The starting design was a 122-residue nanobody (VHH) against an AsnC family protein from Rhodobacterales. Binding effects here are predictions from evaluating computer-built interfaces, so neither structures nor outcomes were measured.

Target sequence: MRATFVQLRCKPGQTYKVAEQIMLKELHSELYSTSGDWDLLIKLYIPEDQDIGKFINEMLVDVAGVERSLTTLTFKAF

Starting nanobody: QVQLAESGGGLVQAGGSLRLSCAASGRDFNLDAMGWFRQAPGKERDFVAGINTGDGKTYYADSVKGRFTITRDNYKNTLYLQMDSLKPEDTAVYYCKGATWDYVRYEQDHVWGQGTLVTVSS

Co-folded model of the target and the binder:
Amino acid sequence: MRATFVQLRCKPGQTYKVAEQIMLKELHSELYSTSGDWDLLIKLYIPEDQDIGKFINEMLVDVAGVERSLTTLTFKAF
Amino acid sequence: QVQLAESGGGLVQAGGSLRLSCAASGRDFNLDAMGWFRQAPGKERDFVAGINTGDGKTYYADSVKGRFTITRDNYKNTLYLQMDSLKPEDTAVYYCKGATWDYVRYEQDHVWGQGTLVTVSS
């Protein structure tokens, strides 16, 4: 498995509520609040035989407070 | 640039039924996930039901399981929420939500409708 990173932009005032919902799913290996244009950074290990878009949809389907996401695939860990 | 418009809200007595609709419109959109949320007076917006449009898998909050049914009509680009056995605690503004993917950039936008009011009287 390779790491996949998801950044979330949340509605103002909703970042920690979104983070709490993500924590309860227990799908992430790491979760951070971040500065800049994005509010949360999620590190995931997605099985290589799974559709990444479907995985992210299922993770976020019941989460209020997310405006946008960006998924970054990785190829090699150093 | 997708827009969502909810309809079908209104006043209903407890034990009654309503069907909410959410019509999607706009340019160059493909909604890969859709759902319903609700916000009661003085409360935060809570999840009600969702559907992954690719495989049709559905998700329900525990409070509505067995009473509410989410469906989607692919021809009409319309999401439905059939609400049966309504209770006063179901009173809320119901919001439609959608998510669109840009598979070139792996970006997803989340889009909300304006809401439709459901009032359940005892």

Numbering runs sequentially along each chain, without an antibody scheme. The binder's CDR3 lay along a target strand, with Y106, Q108 and H110 making backbone hydrogen bonds to the target's T71, S69 and E67, and D109 pairing with its R68. The binder's W101 rested on the neighboring helix, while K97 hydrogen-bonded to the backbone of target L60 and V63. Framework residues F37 and F47 lay against the target's D62–A64 loop. Each mutant was built on and compared with the incumbent, the best design up to that point.

## Mutant 1: Q108M

Q108M ranked worse than the starting design. The binder's glutamine had hydrogen-bonded to target N57 and S69. Methionine kept the backbone bond to S69 and lay against I56 and N57, but its side chain could not replace the amide's bonds. Extra packing apparently did not compensate for leaving polar partners unserved.

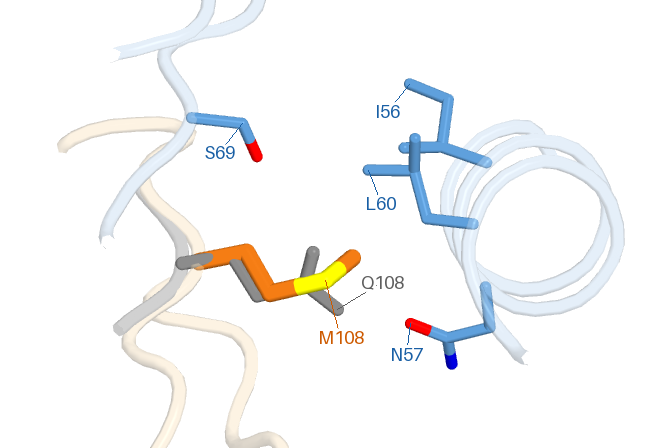
Q108M near target I56, N57, L60 and S69, with the old side chain gray, the new one orange and target residues blue. These views use one predicted model apiece and draw its polar contacts as dashes; the text counts only contacts that most of the models share.

## Mutant 2: Y106F

Y106F left the ranking about the same and was not adopted. Like tyrosine, phenylalanine covered target T71 and L73 and held the backbone bond to T71. The hydroxyl therefore seemed dispensable.

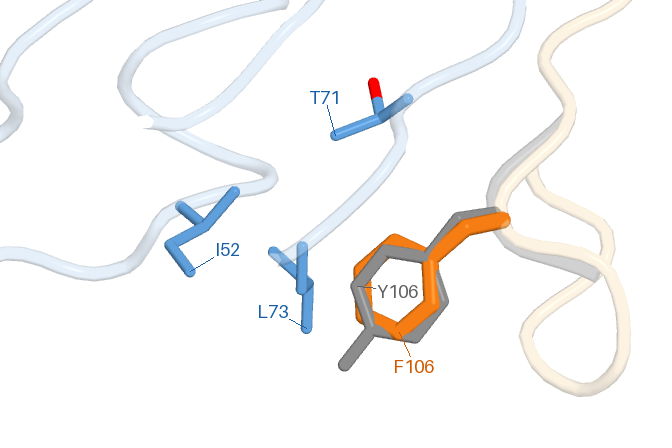
Y106F with target I52, T71 and L73.

## Mutant 3: Y106S + D109E

With Y106S + D109E, the modelled interface deteriorated. Serine preserved the backbone bond to target T71 but gave up the ring's packing on T71 and L73. The longer glutamate only grazed target E67 and R68, and the salt bridge to R68 passed to the binder's E107. Either substitution could have caused the drop.

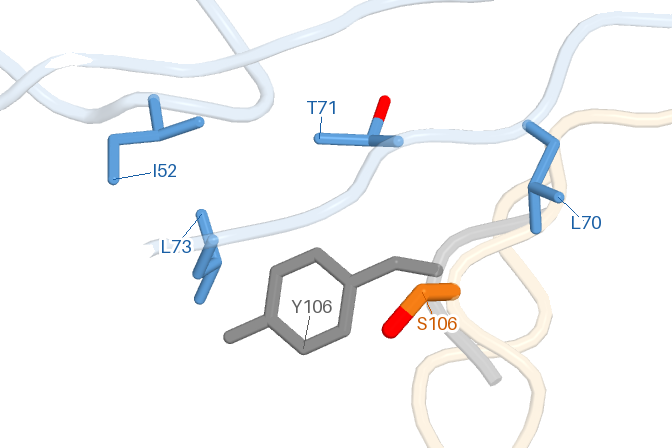
Y106S with target I52, L70, T71 and L73.

## Mutant 4: D32E + H110D

D32E + H110D underperformed badly in silico. The binder's D32 had only brushed target N57, whereas H110 had sat against L60, V66 and E67. The mutant could not be placed reliably, so its contacts are unknown. A carboxylate beside hydrophobic residues and the acidic E67 is a plausible liability, though it was not tested alone.

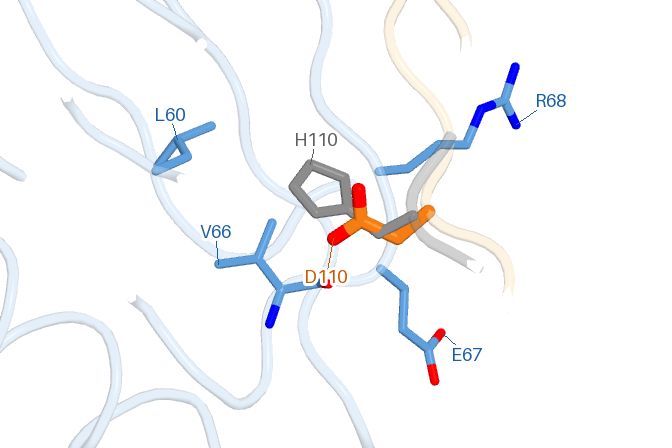
H110D with target L60, V66, E67 and R68.

## Mutant 5: D32G + H110Y

D32G + H110Y ranked better and became the incumbent. In CDR1, the binder's G32 made a backbone hydrogen bond to target N57, which aspartate had scarcely reached. Y110 retained the backbone bond to target E67 and contacted V66, E67 and R68, leaving L60.

Charges also rearranged in CDR2. The binder's K57 paired with target E58, while the binder's D55 lost both its salt bridge to K54 and its unfavorable proximity to E58. The gain could not be assigned to either substitution.

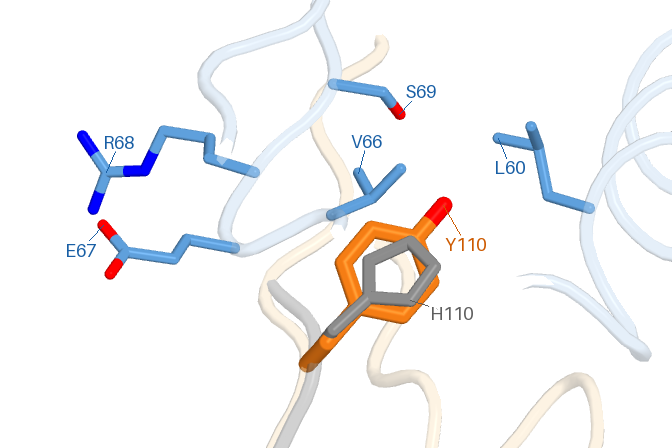
H110Y with target L60, V66, E67, R68 and S69.

## Mutant 6: G32D + G50N

G32D + G50N was expected to reduce affinity. Restoring aspartate at binder position 32 removed the backbone bond to target N57. Asparagine at 50 pressed against target V61, which glycine had hardly met, yet the binder's K97 lost its bonds to the L60 and V63 backbone. Added bulk may have nudged the helix away, although the reversion confounds that reading.

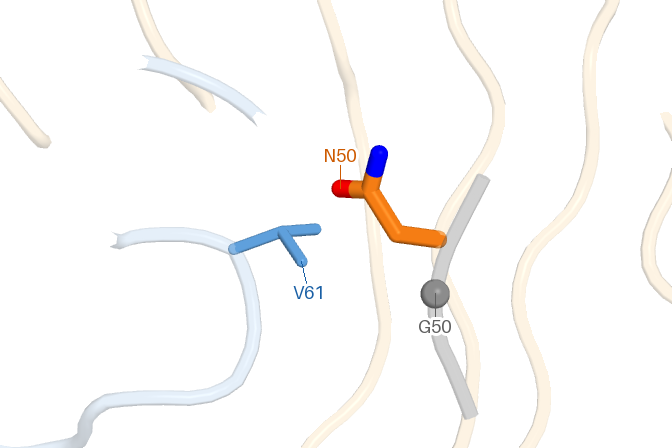
G50N beside target V61.

## Mutant 7: K97W + Y110G

K97W + Y110G ranked far worse, and no trustworthy binding pose emerged. Tryptophan replaced the amine that had bonded to the backbone of target L60 and V63, while glycine removed the side chain covering V66, E67 and R68. Disturbing these neighboring anchors together was probably too much.

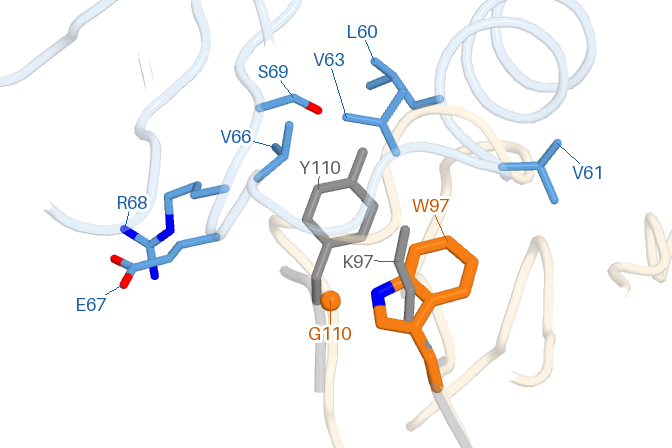
K97W + Y110G laid onto the earlier design's pose, near target L60, V61, V63 and V66–S69.

## Mutant 8: Y106F + E107T

The modelled interface improved with Y106F + E107T, and both were carried forward. F106 kept tyrosine's contacts with target T71 and L73, and T107 lay on L70 as glutamate had, so the contacts did not explain the gain.

Y106F alone had been neutral, which points toward E107T, albeit from a different background. Threonine favors extended backbones and avoids putting a charge against leucine, and either property could have helped.

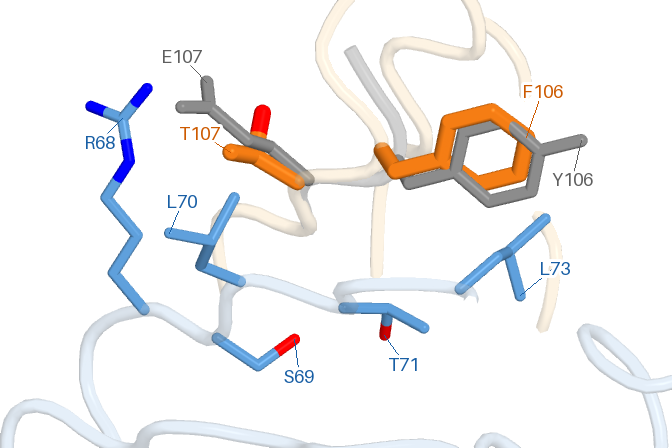
Y106F + E107T along target R68, S69, L70, T71 and L73.

## Mutant 9: W101N + T107Y

W101N + T107Y underperformed the incumbent in silico. The binder's tryptophan had covered target G53 and I56 and hydrogen-bonded to N57, but asparagine found no stable contact. Y107 reached beyond L70 to target W38 and R68. That wider footprint may have failed to offset the missing indole, or the tyrosine may have been a burden itself.

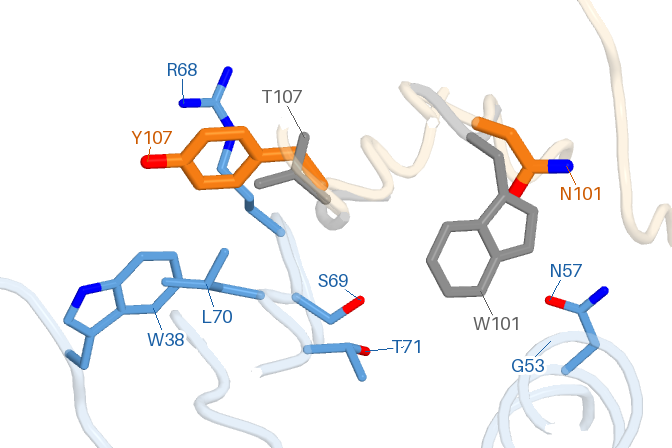
W101N + T107Y with target W38, G53, N57 and R68–T71.

## Mutant 10: N52D

N52D made no appreciable difference to the ranking, so asparagine stayed. In the binder's CDR2, N52 had hydrogen-bonded to the backbone of target K54. Aspartate only skimmed K54 and N57 and formed no salt bridge, suggesting that neither the original bond nor the new charge mattered much.

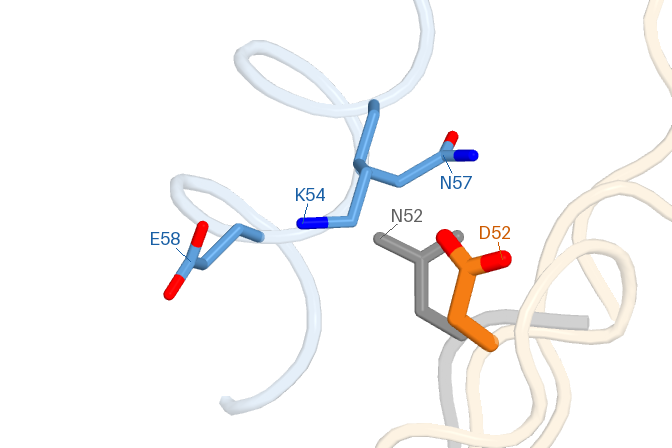
N52D with target K54, N57 and E58.

## Mutant 11: D109V + Y110R

A large loss of affinity was predicted for D109V + Y110R. Valine removed the acid that had paired with target R68, and arginine introduced a positive charge where tyrosine had contacted V66, E67 and R68. Charge repulsion is a reasonable suspicion, but the pose was too uncertain to confirm it.

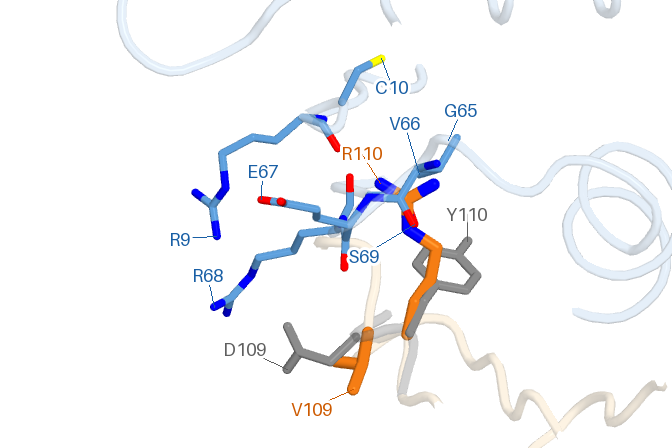
D109V + Y110R laid onto the earlier design's pose, near target R9, C10 and G65–S69.

## Mutant 12: Q108T + Y110I

Q108T + Y110I outperformed the incumbent in silico and replaced it. Threonine exchanged glutamine's hydrogen bond to target N57 for one to S69, while isoleucine sat on V66 and E67 and no longer on R68. The backbone bonds at both positions survived. These β-branched residues suit strand pairing, which may explain their joint benefit.

Elsewhere, the binder's W101 reached target I52 and its Y59 bonded to E58. The binder's G32 and N52 lost their hydrogen bonds, its K57 lost its salt bridge, and its D55 again approached the like-charged E58.

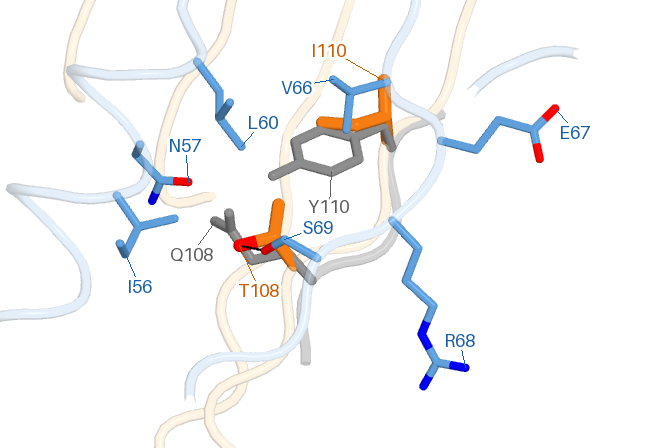
Q108T + Y110I with target I56, N57, L60 and V66–S69.

## Mutant 13: K97F

The modelled interface deteriorated with K97F. Phenylalanine touched target V61 but could not reproduce lysine's hydrogen bonds to the L60 and V63 backbone. The binder's A33 and W112 also lost contact with target N57 and A64, respectively. Backbone carbonyls at the end of a helix welcome a positive donor, which probably explains why an aromatic was a poor exchange.

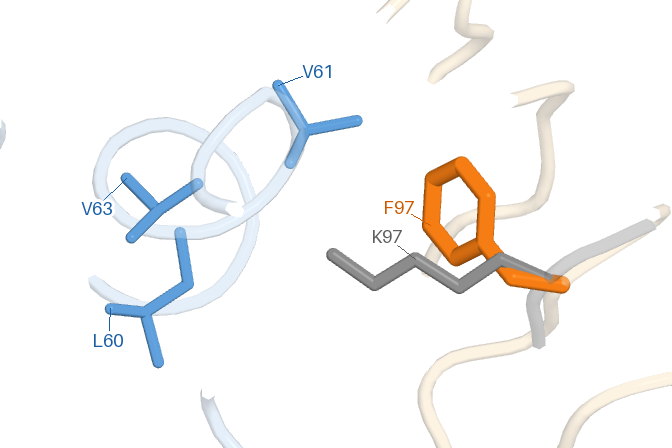
K97F with target L60, V61 and V63.

## Mutant 14: N52L

N52L was expected to enhance affinity and was kept. By this stage the binder's asparagine made only glancing contact with target K54 and E58, whereas leucine nestled against K54, N57 and E58. The binder's K57 regained its salt bridge to E58, and D55 moved clear of that acid.

Lysine and glutamate have nonpolar stems, so a polar-looking surface can still accept a hydrophobe. Given the earlier neutral aspartate, this spot seemed to reward packing more than polarity.

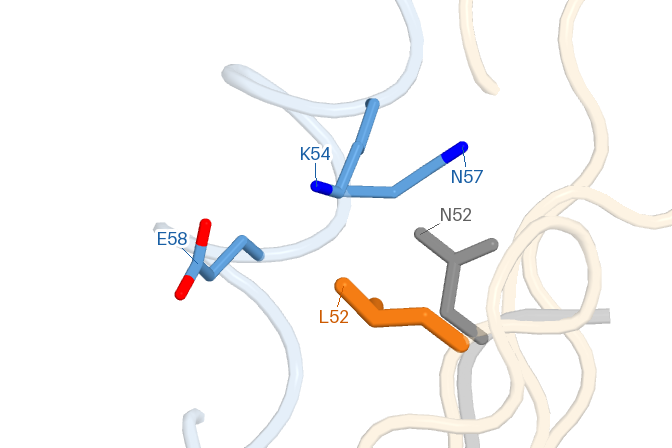
N52L with target K54, N57 and E58.

## Mutant 15: T107S

T107S ranked level with the incumbent, which remained in place. Serine contacted target L70 just as threonine had. The methyl group thus appeared unnecessary, making small size or lack of charge a likelier virtue at binder position 107 than β-branching.

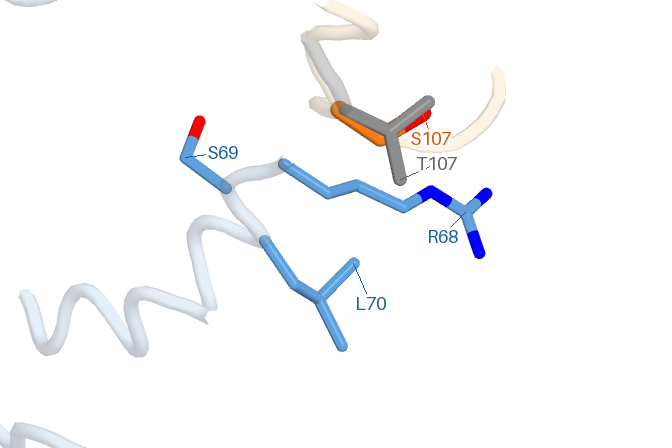
T107S with target R68, S69 and L70.

## Mutant 16: F106H + I110F

F106H + I110F ranked much worse. Histidine kept the contacts with target T71 and L73, phenylalanine added L60 and R68 to isoleucine's V66 and E67, and the backbone bonds persisted. These contacts did not account for the drop. A more polar ring on L73 might have contributed, and since tyrosine had been accommodated at binder position 110, an aromatic there was not necessarily at fault.

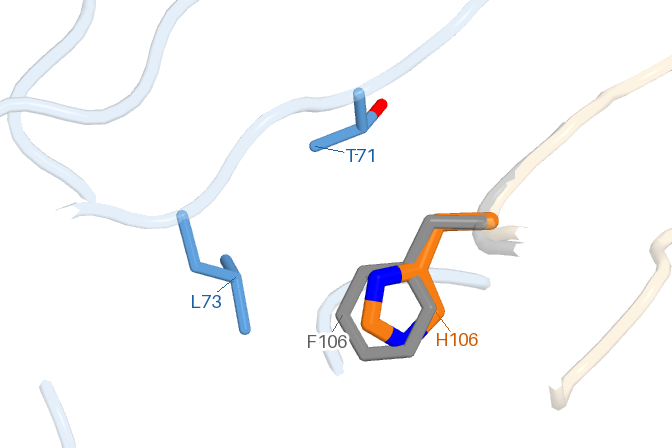
F106H with target T71 and L73.

## Mutant 17: T108L + I110P

T108L + I110P was expected to reduce affinity sharply. Leucine reached target I56, N57 and L60 and kept backbone bonding to S69, but lacked threonine's hydroxyl. Proline, which has no backbone NH, lost the bond to target E67 along with the packing on V66. The binder's W101 and T107 also slipped off target I52 and L70, respectively. Disrupted strand pairing is a likely explanation, though the substitutions were not separated.

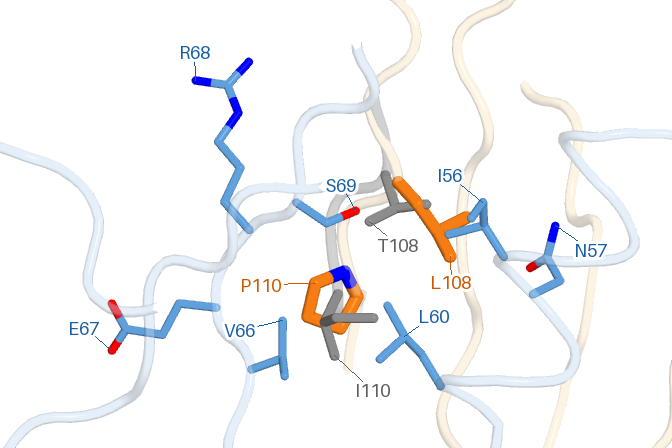
T108L + I110P with target I56, N57, L60 and V66–S69.

## The resulting design

The best design overall was mutant 14, carrying D32G + N52L + Y106F + E107T + Q108T + H110I relative to the start. It ranked far better than the starting design, and its interface was predicted with confidence.

Final nanobody: QVQLAESGGGLVQAGGSLRLSCAASGRDFNLGAMGWFRQAPGKERDFVAGILTGDGKTYYADSVKGRFTITRDNYKNTLYLQMDSLKPEDTAVYYCKGATWDYVRFTTDIVWGQGTLVTVSS

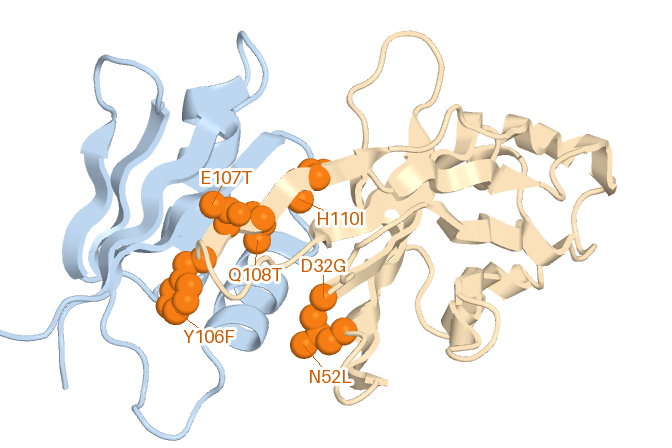
The whole final complex, with the target pale blue, the binder pale orange and side chains differing from the start as orange spheres.

Above all, the predictions favored a CDR3 paired with the target's E67–T71 strand through the backbone of binder positions 106, 108 and 110. The preferred side chains were phenylalanine or tyrosine at 106 over target L73, a small neutral residue at 107 on L70, threonine at 108 bonding to S69, aspartate at 109 facing R68, and isoleucine at 110 on V66.

Against the target helix, they favored the binder's K97 as a donor to the backbone, W101 as a broad cover, and L52 against target K54, N57 and E58. Glycine at binder position 32 was retained, although its own contribution was unresolved. The framework contacts of F37 and F47 persisted but were never tested.

The clearest things to avoid, each predicted from a single substitution, were an aromatic replacing the binder's K97 and methionine replacing a polar residue at 108. Paired substitutions also argued, less cleanly, against shrinking W101, replacing D109, putting serine or histidine at 106, or placing a charge, glycine or proline at 110. Extra packing generally did not pay in these models when it came at the cost of an anchoring hydrogen bond.